Minibinder variants against a Marinoscillum DUF2141 domain-containing protein

The target was a DUF2141 domain-containing protein from Marinoscillum.

Target sequence: MKVLWLMWCLWWMPKTDPVKPALVVRFEGVRYPNGYVFVGLYENQESWKKRVPSKEINFEKWTMKDGCLTGTLTDLKPGGKYGLAVLDDANGNNVVDMGLVFPLEGFGFSNFEVRGIMLPKFEDFAFTYPTPDTVVVKMRYLDF

Starting binder sequence: QPIADMSKVALFMHVQGLLGRLKRAKASDPEAVPRVEARIREAASYIPKPEGREAYLEMAARL

Modelled complex:
């Protein structure tokens, strides 16, 4: 009775799906609760200079708490070099015809804190996948 | 890289990059300023809302 009950509880514990290889990203200082966090994934300085990302992903803000949100990116190649350029799109529309309101949108970069108006070079926010730690993106909002 | 084909994120980063170039030009190459300002106006014309376009032009003027 006592031992069988413990074994029965272990038997009913939810089985986890196999873990897909994924990059875990934490977005910090997200000011607006509406809309999405938009991410552009870059792989080198040339594509960054041209503003041609290899992938674009958005993340919903449903689980955001205290300006923090976690997302995952899959299908990254081990040993690959990547950089994330991120926008807080508070208008709630991720369509090209969106009512984007610059400069009120927040922006940020992987493992890099923006301190002025100058954008980083790719090497400033690049990382090699997999990473030992969660990648952090700190959002910056310009006040003029 | 046609600006018309840029996503929202890519367009934002493009305009932000031009603001950085403008700041640098104002500090060290004032003869380039009108050219960089013209590029900002062109890129900003792809921002759908007028208030977004005007905000970038005001920011450029304050640099």
């Amino acid at each position: 009775m006592k031992v069988l009950w413990l074994m029965w509880c272990l038997w009913w514990m939810p089985k986890t799906d196999p873990v897909k290889p994924a990059l875990v990203v934490r977005f910090e200082g997200v000011r607006y609760p509406n809309g999405y966090v938009f991410v552009g994934l870059y792989e080198n300085q040339e594509s960054w200079k041209k503003r041609v990302p290899s992938k674009e992903i958005n993340f919903e803000k449903w689980t955001m708490k205290d300006g923090c949100l976690t997302g995952t990116l899959t299908d990254l190649k081990p040993g690959g070099k990547y950089g994330l350029a991120v926008l807080d799109d508070a208008n709630g529309n991720n369509v090209v015809d969106m009512g984007l309101v610059f400069p009120l949108e927040g922006f940020g970069f992987s493992n890099f804190e923006v301190r002025g108006i100058m954008l980083p070079k790719f090497e400033d926010f690049a990382f090699t996948y997999p990473t030992p730690d969660t990648v952090v993106v700190k959002m910056r909002y310009l006040d003029f | 890289q046609p600006i018309a084909d840029m996503s929202k994120v890519a367009l934002f980063m493009h305009v932000q990059g031009l603001l950085g170039r403008l700041k640098r030009a104002k500090a060290s190459d004032p003869e380039a300023v009108p050219r960089v300002e013209a590029r900002i106006r062109e890129a900003a014309s792809y921002i759908p809302k007028p208030e977004g376009r005007e905000a970038y032009l005001e920011m450029a003027a304050r640099l």

All structures and outcomes here were computed by prediction, and none was measured in an experiment.

The first variant was Q1E+M13Q+K49H. The binder's Gln1 had touched target Lys50 and Val52, its Lys49 target Gly99, and its Met13, in helix 1, target Trp48, Ala85, Phe109 and Leu119. The modelled interaction got much weaker, with no reliable pose. A polar amide probably suited the hydrophobic pocket around position 13 poorly.

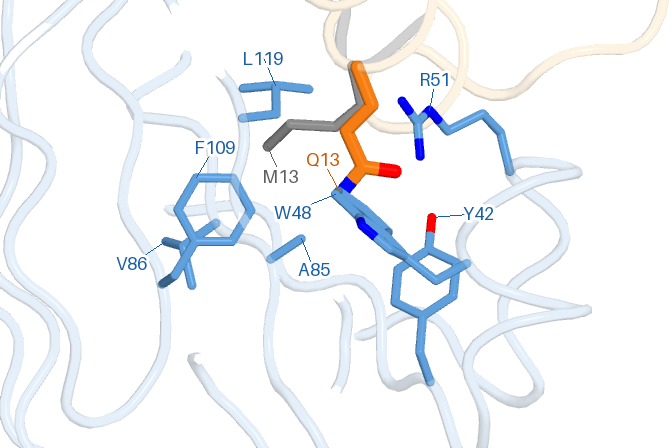
M13Q laid onto the earlier pose, with the old side chain gray, the new one orange, and target residues including Trp48, Phe109 and Leu119 blue. Each close-up shows one of several predicted models, with close polar atoms joined by dashes; the text counts only contacts that most of the models share.

In S7R+V9N, the binder's Ser7 had hydrogen-bonded to target Glu56, and Val9 had rested on target Phe38 and Leu87. The variant ranked lower. Arg7 formed a salt bridge with Glu56, while Asn9 bonded to the target backbone at Phe38 and Ala85 but left Leu87. The polar bonds may not have repaid the lost hydrophobic packing.

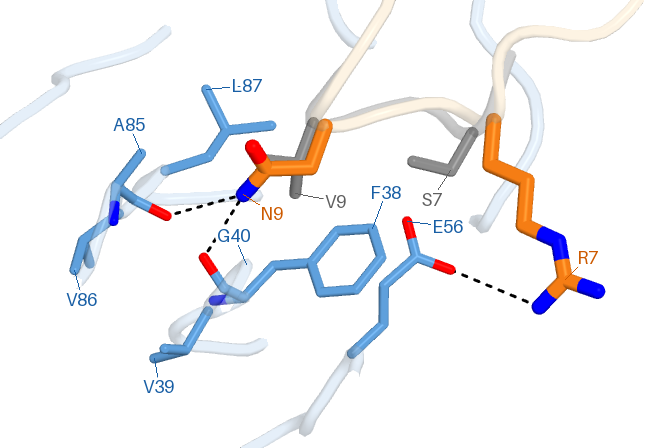
S7R and V9N with target Phe38, Glu56, Ala85 and Leu87.

H14D+G17V changed two helix 1 residues that only grazed target Arg51, with Gly17 also near target Leu119. The calculation strongly disfavored it and could not place the binder confidently. Such faint original contacts did not explain the drop.

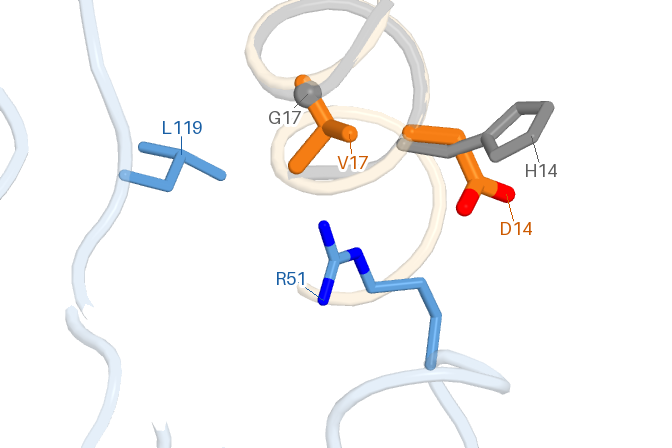
H14D and G17V laid onto the earlier pose beside target Arg51 and Leu119.

K8A+V9F replaced the binder's Val9 and its Lys8, which had paired with target Asp89 and lain against Leu87 and Leu100. It ranked far lower and had no dependable pose. Alanine could not keep the salt bridge, and phenylalanine may have crowded the valine's site.

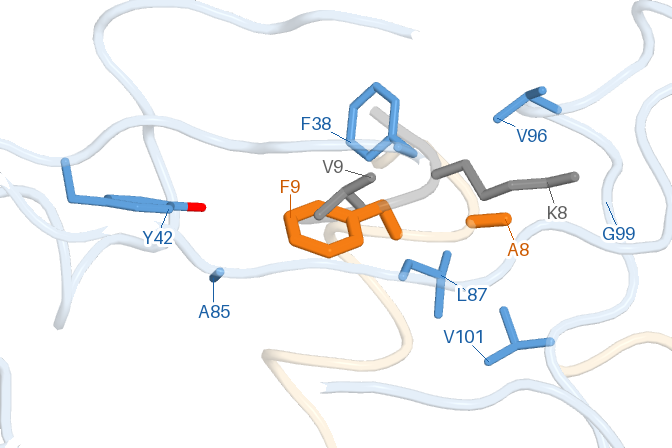
K8A and V9F near target Phe38, Tyr42 and Leu87.

V9F+F12Y+P48Q altered the binder's Val9, its Phe12, seated on target Leu87, Phe102 and Phe107, and its loop residue Pro48, which skimmed target Val96 to Met98. The result was far inferior by the score, with the pose uncertain. Extra bulk at 9 or a hydroxyl in the nonpolar site at 12 could have been responsible.

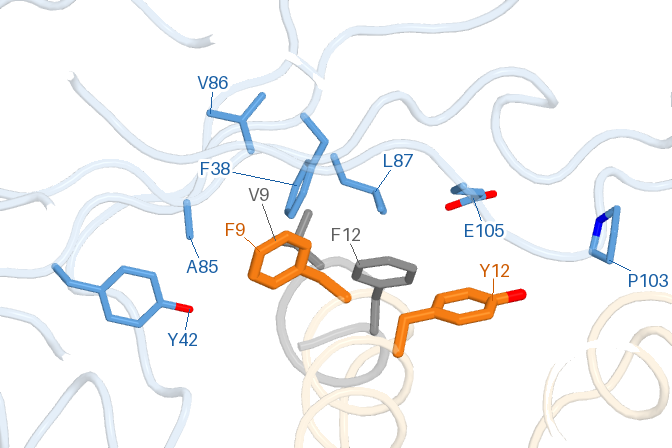
V9F and F12Y near target Phe38, Leu87 and Pro103.

F12Y+A55W+M59E combined the Phe12 change with two in helix 3, where Ala55 had touched target Pro103 and Met59 had covered target Pro103, Ile117, Leu142 and Phe144. It was computed to be highly unfavorable, and no trustworthy pose emerged. Besides the tyrosine, a bulky indole and a charge against a hydrophobic patch were plausible liabilities.

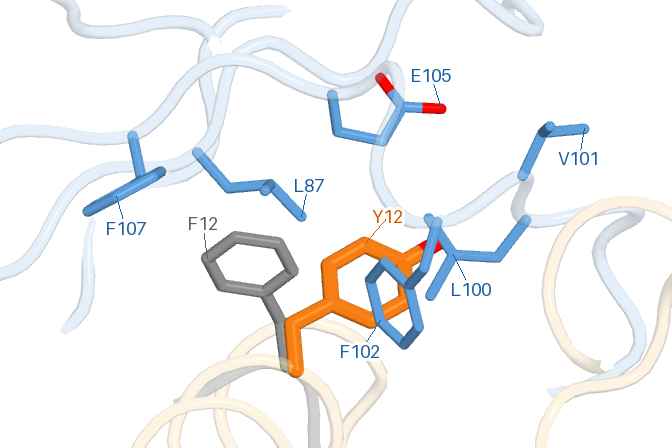
F12Y laid onto the earlier pose among target Leu87, Phe102 and Phe107.

F12I+G52L removed the binder's Phe12 ring from its aromatic neighbors and enlarged Gly52, which had brushed target Leu100 and Phe102. The modelled interaction weakened sharply, leaving the placement unresolved. Isoleucine may have filled the ring's space badly, or leucine may have lacked room.

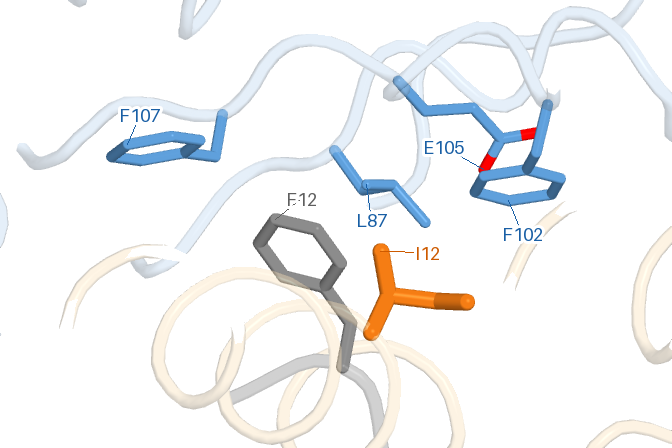
F12I with target Leu87, Phe102 and Phe107.

M13F+H14N+K49D changed the binder's pocket residue Met13, His14 near target Arg51, and Lys49 on target Gly99. It ranked about level with the baseline and was not kept. Phe13 additionally reached target Val86 and Phe107, and Asn14 met Arg51, but Asp49 made no lasting contact and Val9 slipped off target Phe38. Gains and losses may have cancelled.

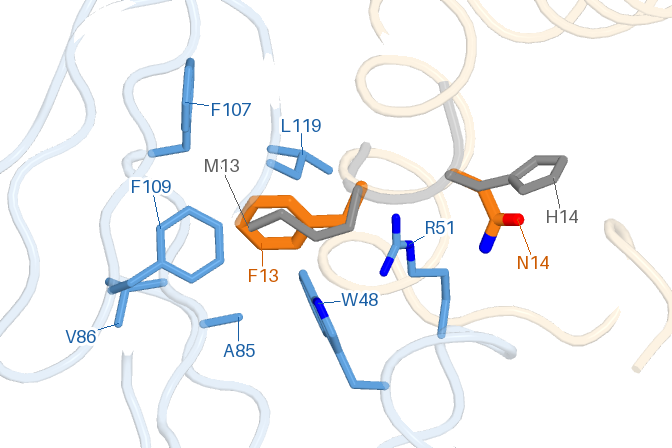
M13F and H14N with target Trp48, Arg51, Val86 and Phe107.

In Q1F+K8R+K23R, the binder's Gln1 had touched target Lys50 and Val52, Lys8 had paired with target Asp89, and Lys23 had grazed target Ile117. The calculation disfavored the set. Phe1 kept only Lys50, and Arg23 leaned on Ile117. Arg8 retained the salt bridge but traded Leu87 and Leu100 for Phe38, suggesting that charge was only part of the lysine's role.

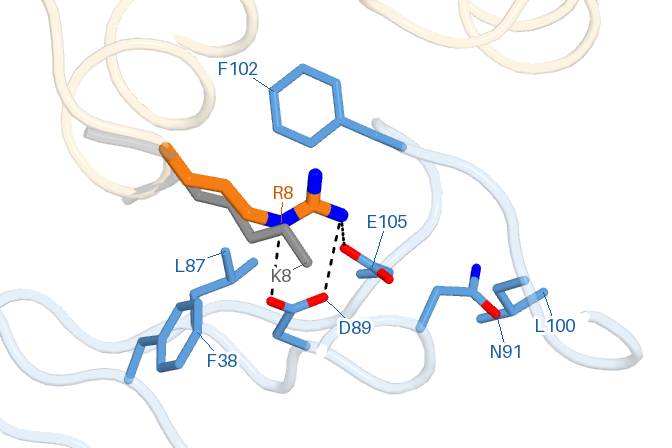
K8R with target Phe38, Leu87, Asp89 and Leu100.

V9P+L19F+Y56F replaced the binder's Val9 on target Phe38 and Leu87, Leu19 on target Ile117, and Tyr56 on target Phe102. It ranked much lower, without a credible pose. Proline, lacking a backbone NH, may have disturbed helix 1.

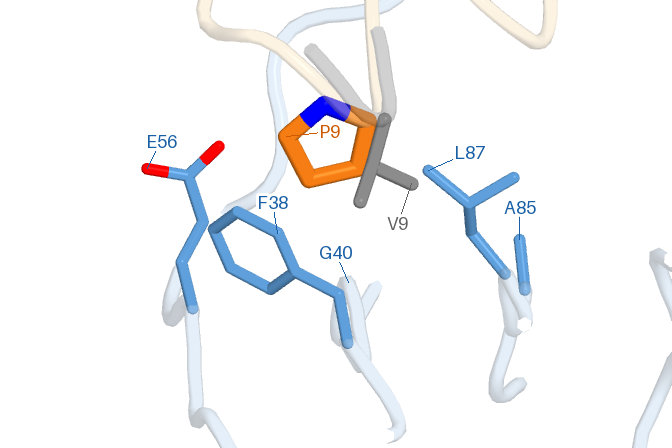
V9P near target Phe38 and Leu87.

V9L+A55S changed the same valine and the binder's Ala55, which had rested on target Pro103. The modelled interaction got stronger, and this became the baseline. Leu9 kept target Phe38 and Leu87, added Val39, and made a backbone hydrogen bond to Asn94. Ser55 hardly touched the target, while the binder's Gln16 gained a bond to the backbone of target Ile117. Leucine's longer reach was the likelier cause, though it was not tested alone.

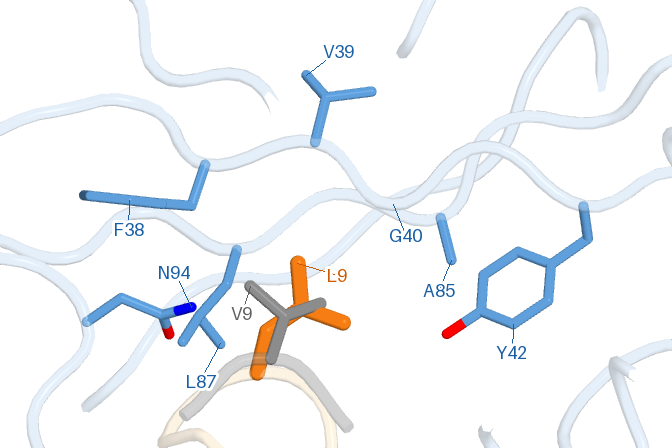
V9L with target Phe38, Val39, Leu87 and Asn94.

M13F+K23V+P48K came next. In the new baseline, the binder's Met13 occupied the target's Trp48 pocket, Lys23 touched target Ile117, and Pro48 touched target Val96 and Leu100. The variant was superior by the score and became the baseline, with all three changes joining V9L+A55S. Phe13 added target Val86 and Phe107, Val23 met Met118, and Lys48 had no stable partner. The binder's Lys8 gained a salt bridge to target Asp97 and a bond to the Gly99 backbone. Fuller pocket packing probably helped, but M13F had brought no net gain with its earlier companions.

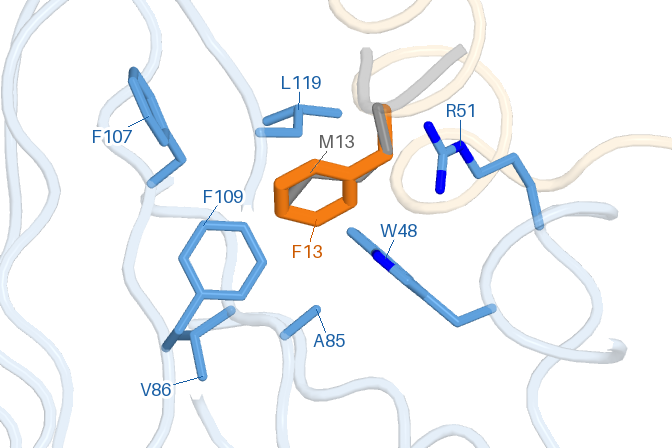
M13F among target Trp48, Val86, Phe107, Phe109 and Leu119.

L9V+V15L+Q16I changed three helix 1 residues. Leu9 now lay on target Phe38, Val39, Gly40 and Glu56, Val15 on target Phe102, and Gln16 on target Phe102, Phe107 and Leu119 while bonding to the Ile117 backbone. It was computed to be unfavorable. Leu15 kept Phe102, but Val9 reached only Phe38 and Leu87, and Ile16 lost Phe107 and the hydrogen bond. Either loss could have mattered.

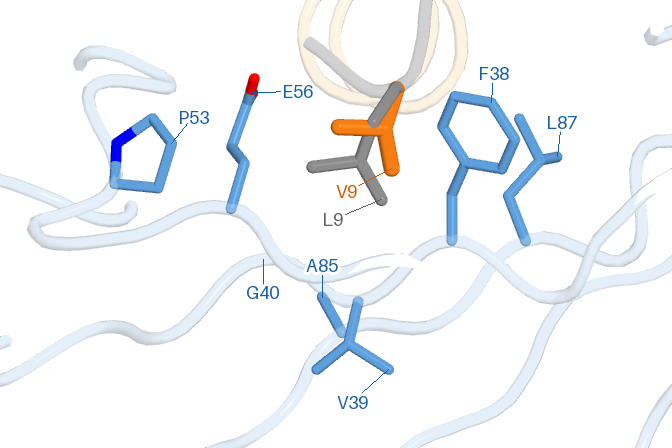
L9V with target Phe38, Val39, Gly40 and Leu87.

S7A+K8L+H14Y replaced the binder's Ser7, bonded to target Glu56, Lys8, paired with target Asp89 and Asp97, and His14, near target Arg51. The modelled interaction got far weaker. Ala7 lost contact, Leu8 touched only target Phe38, and Tyr14 stayed peripheral. Stripping the polar links to these acidic residues was the probable cost.

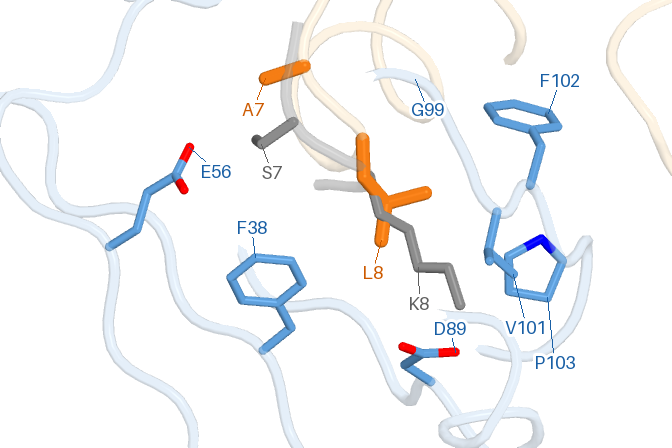
S7A and K8L with target Phe38, Glu56 and Asp89.

L9M+Q16R altered the binder's Leu9, on the target's Phe38 strand, and Gln16, bonded to target Ile117. It ranked far lower. Met9 kept leucine's contacts and added Leu87, while Arg16 kept the backbone bond and reached Met98 and Leu142 but left Phe102. Lys8 exchanged target Asp97 for Glu105 and lost its Gly99 bond. That rearrangement, or a charge among hydrophobic residues, may have outweighed the added contacts.

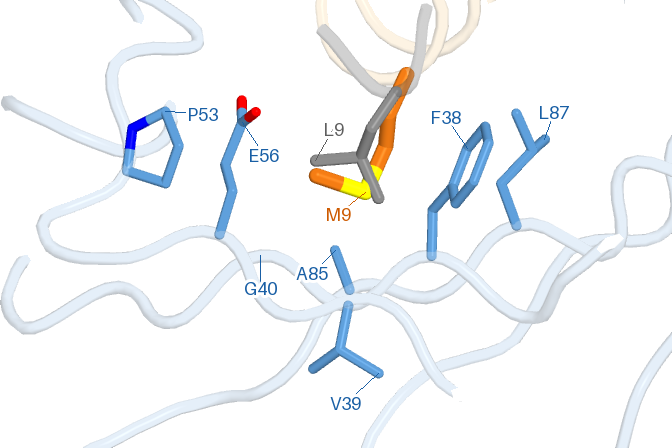
L9M with target Phe38, Val39, Gly40, Glu56 and Leu87.

In H14Q+R24D, the binder's His14 had skimmed target Arg51 and Arg24 had lain on target Met118. The pair was inferior by the score. Gln14 moved against Arg51, but Asp24 scarcely reached Met118, and Gln16 left target Phe102. Aspartate was perhaps too short to replace arginine's aliphatic stem.

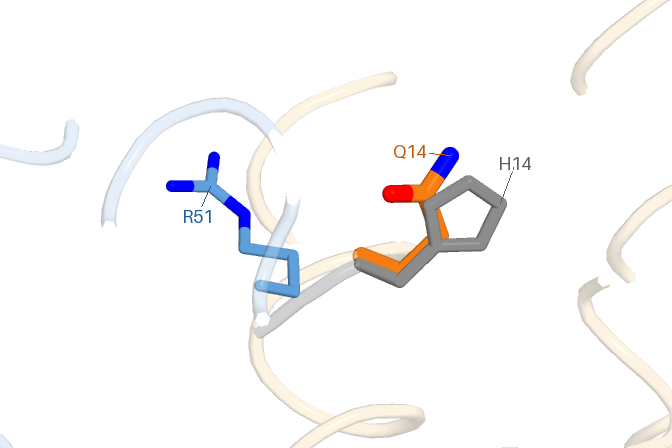
H14Q beside target Arg51.

F13D+K49V changed the binder's Phe13, deep in the target's Trp48 pocket, and Lys49, on target Met98. The calculation heavily disfavored it and gave no reliable pose. Burying a carboxylate among nonpolar side chains was the likeliest problem.

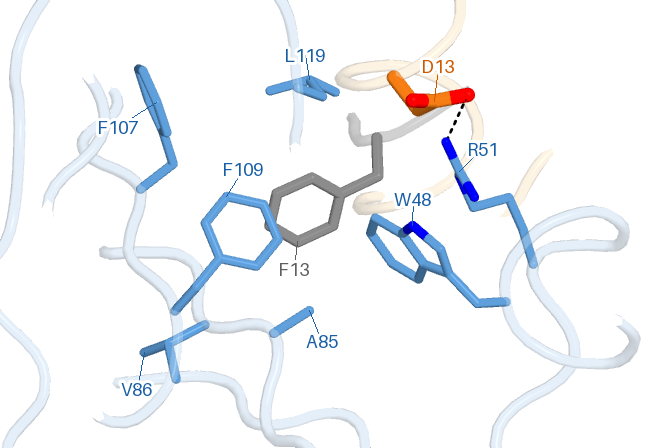
F13D among target Trp48, Phe107, Phe109 and Leu119.

L19Q+R24N replaced the binder's Leu19, against target Phe102 and Ile117, and Arg24, against target Met118. The modelled interaction became much weaker and the pose moved. Gln19 kept only Phe102, Asn24 nearly lost Met118, and Lys8 let go of target Asp97 and Gly99. Nonpolar packing at this end of helix 1 may have helped hold the whole helix in place.

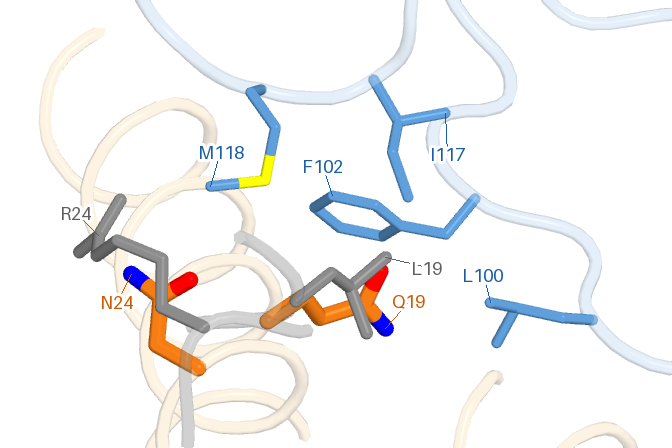
L19Q and R24N with target Phe102, Ile117 and Met118.

L9V+Q16I+G17D changed the binder's Leu9 on the target's Phe38 strand, Gln16 at target Ile117, and Gly17 near target Arg51 and Leu119. It ranked lower. Asp17 formed a salt bridge with Arg51, but Val9 touched only Phe38, Ile16 lost the backbone bond, and Lys8 lost target Asp97. The new ion pair apparently did not make up for those losses.

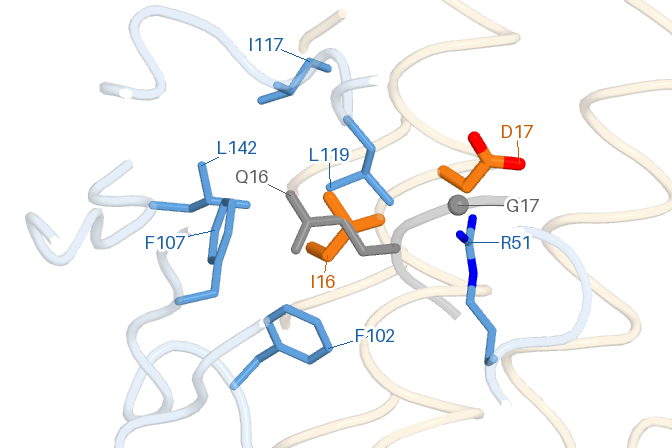
Q16I and G17D with target Arg51, Phe102, Ile117 and Leu119.

The best design carried V9L+M13F+K23V+P48K+A55S. It ranked far higher than the start and had a confidently predicted interface.

Final binder sequence: QPIADMSKLALFFHVQGLLGRLVRAKASDPEAVPRVEARIREAASYIKKPEGRESYLEMAARL

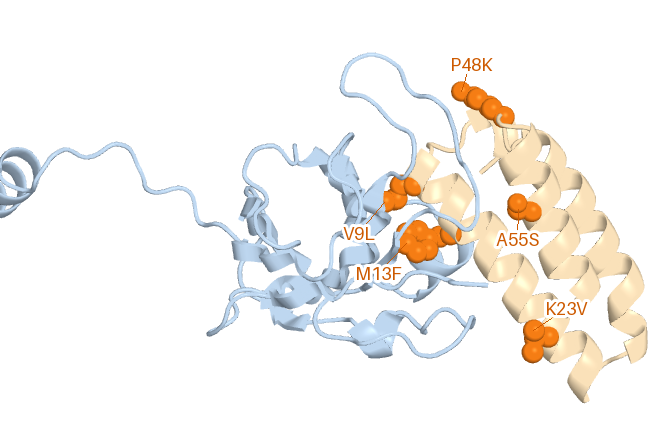
The final complex, with the target pale blue, the binder pale orange, and side chains that differ from the start as orange spheres.

Overall, the predictions favored a binder whose first helix laid hydrophobic side chains across the target's nonpolar face, although changes always came in groups and single-position preferences remain inferences. The preferred core was Leu9 against target Phe38 to Gly40, Phe12 against target Leu87, Phe102 and Phe107, and Phe13, with methionine tolerated, in the pocket of target Trp48, Phe109 and Leu119. The binder's Leu19, Val23, Arg24's stem and Met59 extended that packing toward target Ile117, Met118 and Phe144.

Around this core, the calculation favored well-placed polar groups: Lys8 for target Asp89 and Asp97, Ser7 for target Glu56, and Gln16 for the backbone of target Ile117. It disfavored variants with polar or charged residues at binder positions 9, 13, 19 or 59, phenylalanine, proline or methionine at 9, short polar residues at 24, or any tested replacement of Lys8, Phe12 or Gln16. New salt bridges did not improve the predicted binding when existing packing or hydrogen bonds were lost alongside them.